Q: The target is the eukaryotic large ribosomal subunit protein eL22.

Target sequence: MVQILKKKSKGPAGGKRKSQTFTIDCTKPVEDKIMEIGKFEKFLIEKIKVDGKTGHLGDVIDIKKDKTKLHVHTEIPVSKRYLKYLTKKYLKKHNVRDWLRVIASNKDRNVYELKYFNIADNDADEEE

Starting minibinder: PSPQEIREARLERRVRRMVRKGKPSARFTEVIIEKIERAKISKGLRRRLLRRLRALLRRIRAQ

Structure prediction before any mutation:
């Protein structure tokens, strides 16, 4: 069982490095011109730790912009909770965290969406 | 209180913090104003919040 193995390690079929792609959908704040996707991409490149070091994604994490979304492709285990934490940290640094929530998509567990706090077009209240 | 009343109270608290902290960009303040204009909230609350936010925006632009 993959979850029994500590870290992807070296098992046969179930131990192959498991690639994952996480998506952070920043459409709403980027369309409102309060967030620049390139600056957020740079922040993630600089802050994600691999082997205890930041700024060194190497070949194991690749971040690509797709218009108003970032796709974080990993060859090592990276939790989506860690990406959510870094996203919230970015929003706090830019003084918009009180108004933007980072919410997991109901349709795809690997997608987070940045939504404004309960204004205008949003009825859903989801808490951390 | 009803779920709507709770949401409105939270919204008012957020707007008050934004105005009190005094550091939003003009663009972000414009975005919040637009969203409050369209929000499904009571007319009295909308009027109060927009008055505060528009005053904040004027102060930001005067700098």
């Amino acid at each position: 069982m993959v979850q029994i193995l500590k870290k992807k390690s070296k098992g046969p079929a179930g131990g192959k490095r498991k690639s994952q792609t996480f998506t952070i959908d920043c459409t709403k704040p980027v369309e409102d011109k309060i967030m620049e996707i390139g600056k957020f991409e740079k922040f993630l490149i600089e802050k994600i730790k691999v082997d205890g070091k930041t700024g060194h994604l190497g070949d194991v994490i690749d971040i690509k912009k797709d218009k108003t979304k970032l796709h974080v492709h990993t060859e090592i285990p990276v939790s989506k909770r860690y990406l959510k934490y870094l996203t919230k940290k970015y929003l706090k640094k830019h003084n918009v965290r009180d108004w933007l929530r980072v919410i997991a998509s109901n349709k795809d567990r690997n997608v987070y969406e940045l939504k404004y706090f309960n204004i205008a077009d949003n009825d859903a209240d989801e808490e951390e | 209180p009803s779920p709507q009343e709770i949401r409105e109270a939270r919204l008012e608290r957020r707007v008050r913090r934004m105005v009190r902290k005094g550091k939003p960009s003009a663009r972000f303040t414009e975005v919040i104003i637009e969203k409050i204009e369209r929000a499904k909230i009571s007319k009295g609350l909308r009027r109060r919040l927009l008055r505060r936010l528009r005053a904040l925006l004027r102060r930001i632009r005067a700098q």

All structures and outcomes here are computed predictions, with no experimental check.

What happens with K35R in the binder?

A: K35, in helix 2, forms a salt bridge with target D32 and rests against Y116 and I119. The modelled interaction is essentially unchanged. Arginine keeps the same partners, so either long, positive side chain seems to serve. The starting sequence remains the working design.

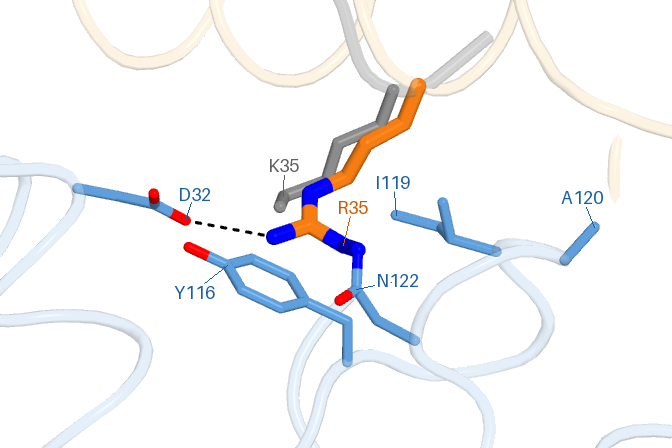
K35R near target D32, Y116 and I119, with the old side chain gray, the new one orange and target residues blue. Here and below, any dashes link polar atoms that lie close in one sampled model; a bond that most other predictions lack is treated as absent in the text.

Q: What about R7H+R27N?

A: R7, in a loop, touches target N118, while R27, in helix 2, hydrogen-bonds to the backbone of target D32. The pair is predicted to be harmless, but is not kept. H7 bonds to the backbone of target I119 and reaches D121 and N122, while N27 bonds to the backbone of target K33. The new contacts may simply replace the old.

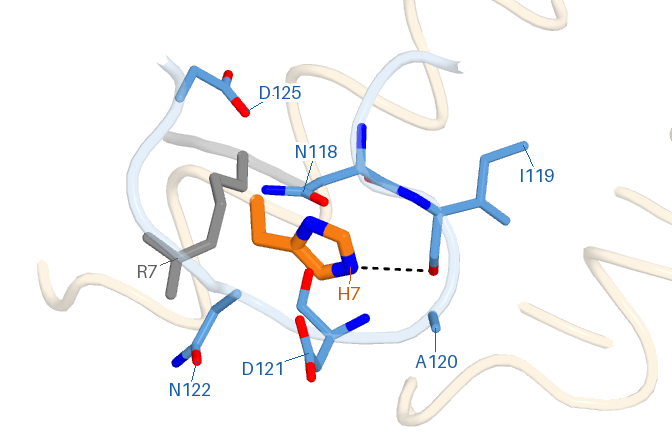
R7H beside target N118, I119, D121 and N122.

Q: And R10K+R27N?

A: R10, in helix 1, lies against target F117, and R27 bonds to target D32. Predicted binding stays level, so the working design stands. K10 has no consistent partner and N27 only grazes target K33 and I34, suggesting that neither original contact is essential.

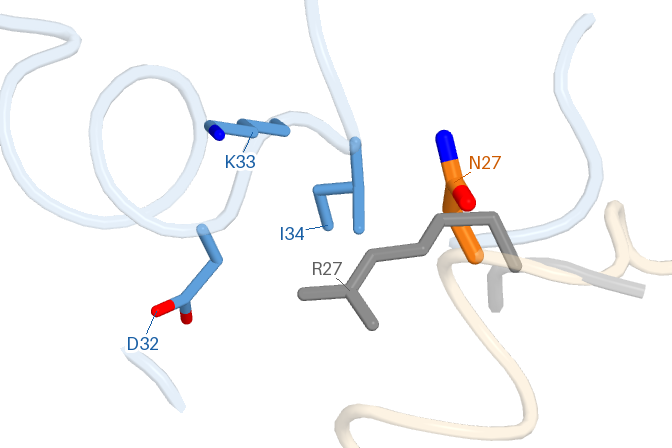
R27N near target D32, K33 and I34.

Q: What does R27N do alone?

A: Replacing the arginine that bonds to target D32 makes little predicted difference, and R27 stays. Asparagine hydrogen-bonds to the target backbone at D32 and K33, a job that apparently needs no positive charge.

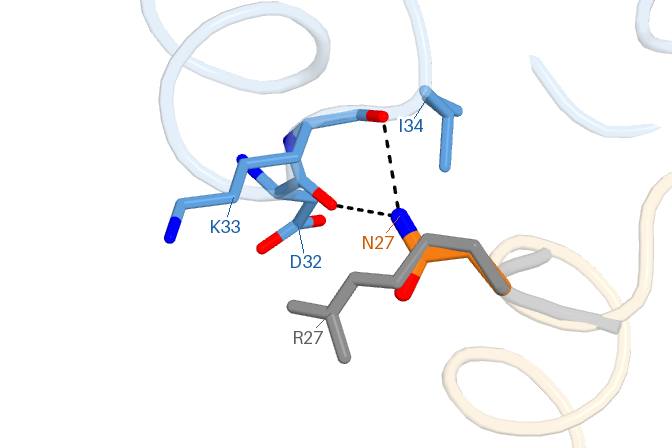
R27N beside target D32, K33 and I34.

Q: How does V31Y fare?

A: V31, in helix 2, sits against target D32 and Y116. The variant is predicted to bind worse and is dropped. Tyrosine touches the same residues, but binder K35 loses its contact with target Y116, perhaps crowded out by the ring.

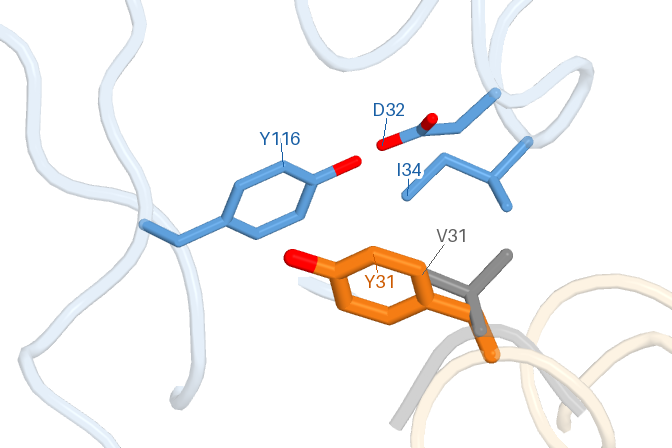
V31Y among target D32, I34 and Y116.

Q: What comes of M18W+R27M?

A: M18, in helix 1, leans on target W99, and R27 has its backbone bond to target D32. The modelled interaction gets weaker, so neither substitution is retained. W18 touches target D98 and W99, while M27 loses the hydrogen bond and just brushes target K33. Since that bond seemed dispensable earlier, bulk at position 18 is a plausible cause, though it is not isolated.

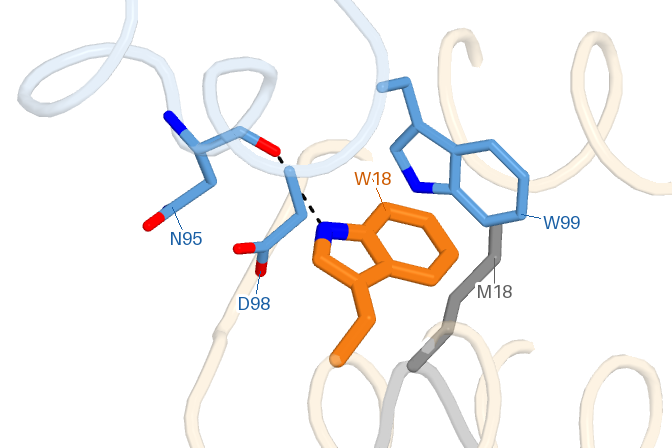
M18W beside target N95, D98 and W99.

Q: What about I36V?

A: I36, in helix 2, makes only glancing contact with target I119. This substitution is predicted to be helpful and enters the working design. Valine's own contact is just as faint, but binder A39 now meets target I119 and binder R14 forms a salt bridge with target E126. The smaller side chain may let its neighbours settle differently, although the A39 contact also appeared in variants that brought no gain.

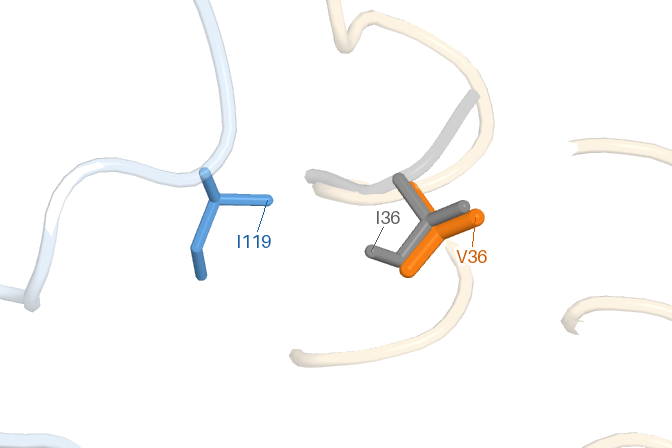
I36V near target I119.

Q: And M18F+A39S?

A: M18 touches target W99, and A39, in a loop, touches target I119. Together the substitutions are predicted to be harmful and are discarded. F18 still meets W99, but the binder shifts, S39 only skims target I119, A120 and D121, and the bridge to target E126 disappears. A rigid ring may fit less well than flexible methionine, or polar serine may suit I119 poorly.

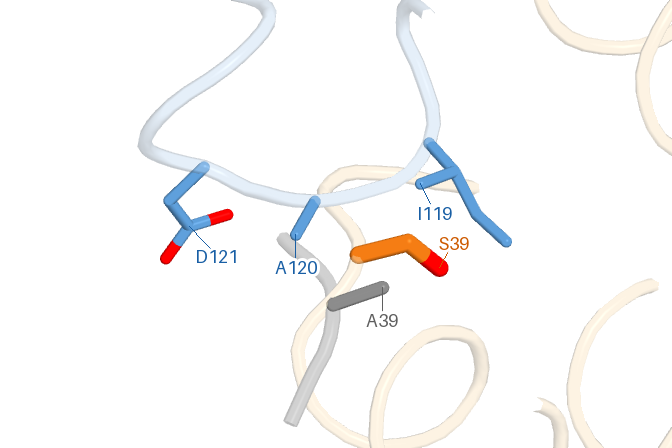
A39S beside target I119, A120 and D121.

Q: What does P24A+K40R do?

A: Both sit in loops: P24 has no regular target partner, and K40 makes a salt bridge with target D121. The modelled interaction gets stronger, and both are carried forward. A24 still lacks a partner, while R40 keeps the bridge and also lies against D121. Binder K21 gains a salt bridge with target D98 as binder R14 loses its bridge to E126. Either arginine's broader contact or a loop freed of proline could be responsible.

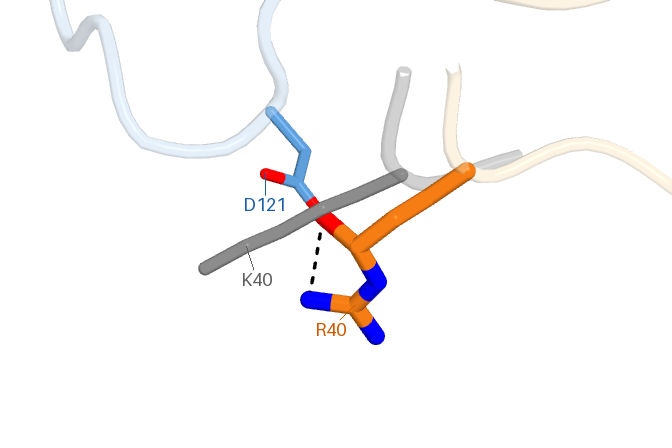
K40R beside target D121.

Q: How about R14Y+F28R?

A: R14, in helix 1, bonds to the backbone of target D98 and touches W99 and F117. F28, in helix 2, nestles among target I34, V96 and W99. This variant is predicted to bind far worse and is rejected. No reliable bound arrangement emerges, so new contacts cannot be described. Putting a charge into that hydrophobic patch is probably costly, and losing R14 may add to the cost.

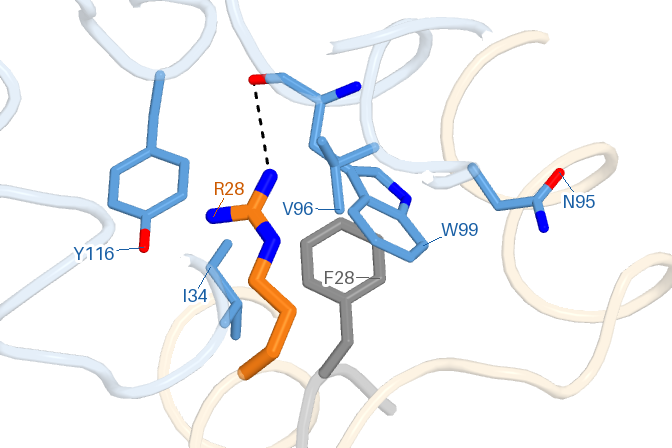
F28R with target I34, V96, W99 and Y116.

Q: What happens with Q4G+R10E?

A: In the working design, neither Q4, in the opening loop, nor R10 holds a steady target contact. The variant is predicted to bind better and becomes the working design. The binder shifts: G4 and I6 form backbone-to-backbone hydrogen bonds with target N118, and I6 settles against target F117 and I119. E10 has no steady partner, and the salt bridges from binder K21 and K35 are lost. Glycine's flexibility may let the loop align with the target chain, but its effect is not separated from that of E10.

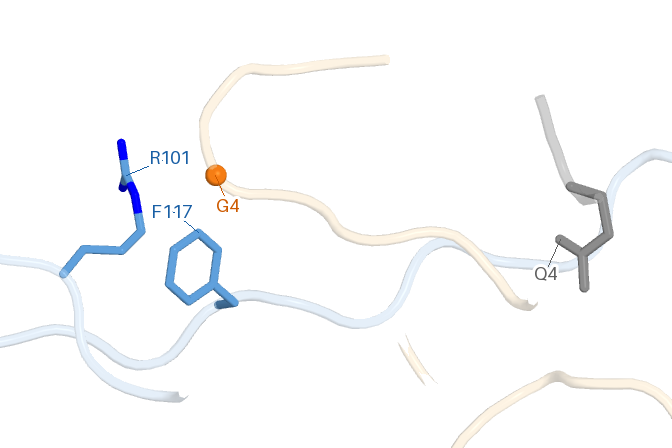
Q4G near target R101 and F117, with the old binder laid onto the new pose.

Q: And R7K+E8A?

A: R7 just brushes target A120, and E8, in helix 1, hydrogen-bonds to target N122. Predicted binding gets worse, so both stay as they were. A8 loses that bond, and K7 makes only faint contacts. The binder shifts, giving up its backbone bonds to target N118, which may outweigh a regained salt bridge to target D98.

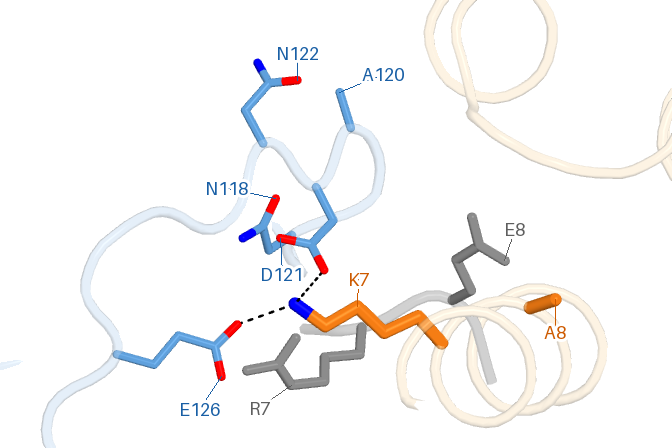
R7K+E8A near target N118, A120, D121 and N122.

Q: What about F28Y+I32V?

A: F28 contacts target I34, V96 and W99, and I32, also in helix 2, touches W99 too. The modelled interaction gets much weaker, and the pair is dropped. Both new residues keep those partners, and Y28 adds hydrogen bonds to the target backbone at V96 and W99. However, binder R14, V15 and M18 all lose W99, even as binder I6 and K35 reach it. Accommodating the hydroxyl, or the smaller valine, may disrupt the fit around this tryptophan.

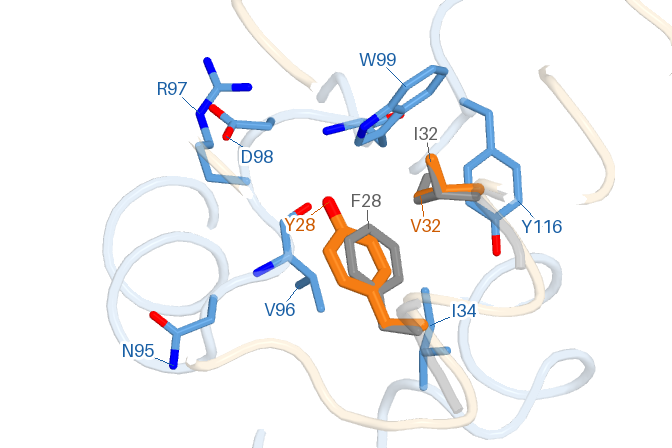
F28Y+I32V among target I34, V96 and W99.

Q: How does G4Y+R14Y fare?

A: G4 has its backbone bond to target N118, while R14 bonds to target D98 and touches W99. The combination is predicted to be harmful and is not adopted. Y4 keeps its bond and adds contacts with target R101, I103 and F117. Y14 retains W99 but loses the D98 bond, and binder R40 loses a backbone bond to target N122. Those losses may outweigh the added surface.

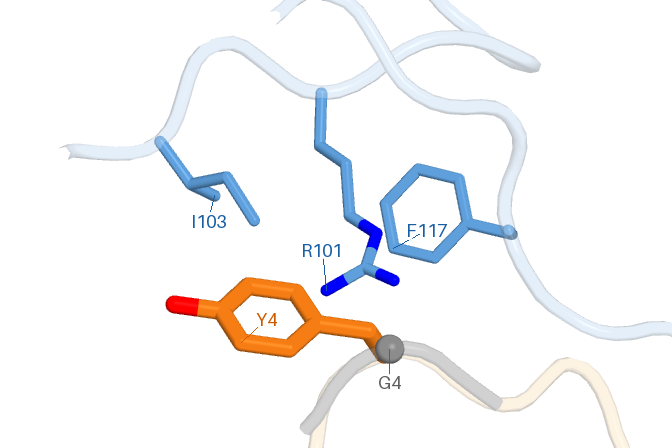
G4Y beside target R101, I103 and F117.

Q: What does the reversal R40K do?

A: R40 lies against target D121, forms a salt bridge with it and shares a backbone bond with target N122. The reversal is predicted to be harmless, though the working design keeps R40. Lysine loses the bridge but retains the other contacts, suggesting that arginine is not specifically required in this setting.

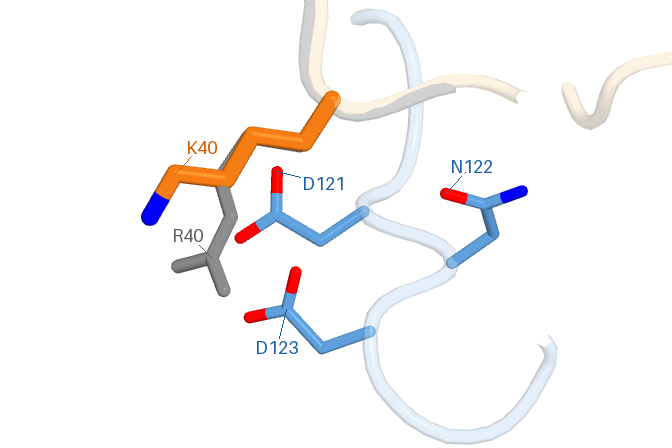
R40K near target D121, N122 and D123.

Q: And G4F+I41N?

A: G4 bonds to target N118, and I41, in a loop, lightly touches target I119, A120 and N122. This variant is predicted to bind worse and is set aside. F4 keeps the backbone bond and reaches target R101 and I103, while N41 grazes target I119 and A120. The contacts do not clearly explain the decline.

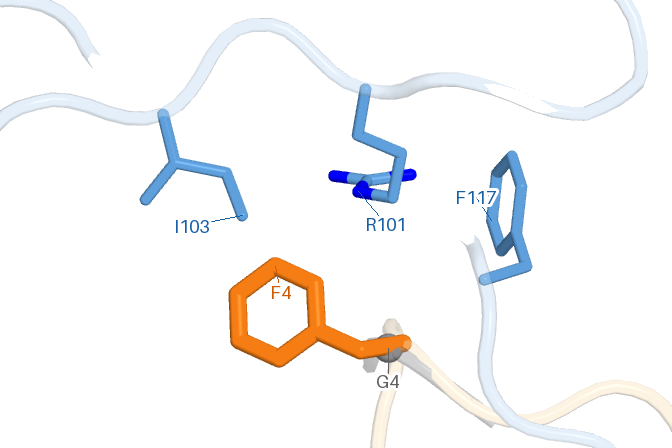
G4F beside target R101, I103 and F117.

Q: Which design is best overall?

A: The one carrying Q4G+R10E+P24A+I36V+K40R. It is predicted to bind far better than the start, with a confidently modelled interface.

Final sequence: PSPGEIREAELERRVRRMVRKGKASARFTEVIIEKVERARISKGLRRRLLRRLRALLRRIRAQ

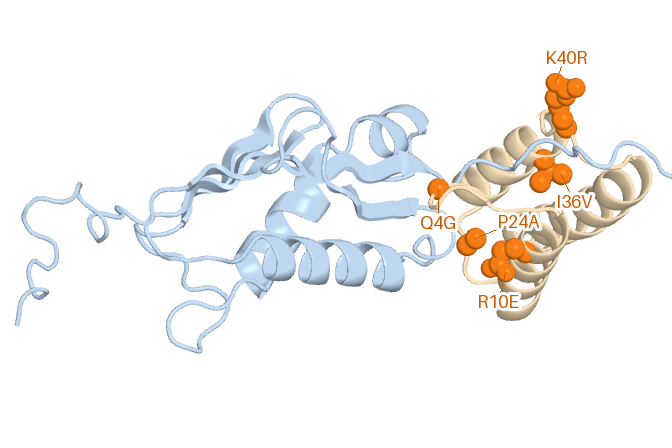
The whole final complex, with the target pale blue, the binder pale orange and side chains that differ from the start as orange spheres.

Q: What does this target want from a binder?

A: The predictions favor a close hydrophobic fit around target W99, supplied by binder L11, V15, M18, F28 and I32, with phenylalanine at 28 also covering target I34 and V96. Compact V31 suits the spot beside target Y116. At the edge, binder arginines R14 and R17 engage target D98 through its backbone and its charge, respectively.

They also favor backbone pairing along target N118 to N122, through binder G4, I6 and R40. Glycine at 4, nonpolar side chains at 6 and 39, and a hydrogen-bonding glutamate at 8 accompany that arrangement. Valine is preferred to isoleucine at 36, either lysine or arginine serves at 35 and 40, and position 27 tolerates asparagine.

The predictions argue against tyrosine at 31 and, on evidence from paired substitutions only, against charge or a hydroxyl at 28 and aromatic rings at 4, 14 or 18. Preserving the fit around target W99 and the backbone bonds appears to matter more than adding contacts.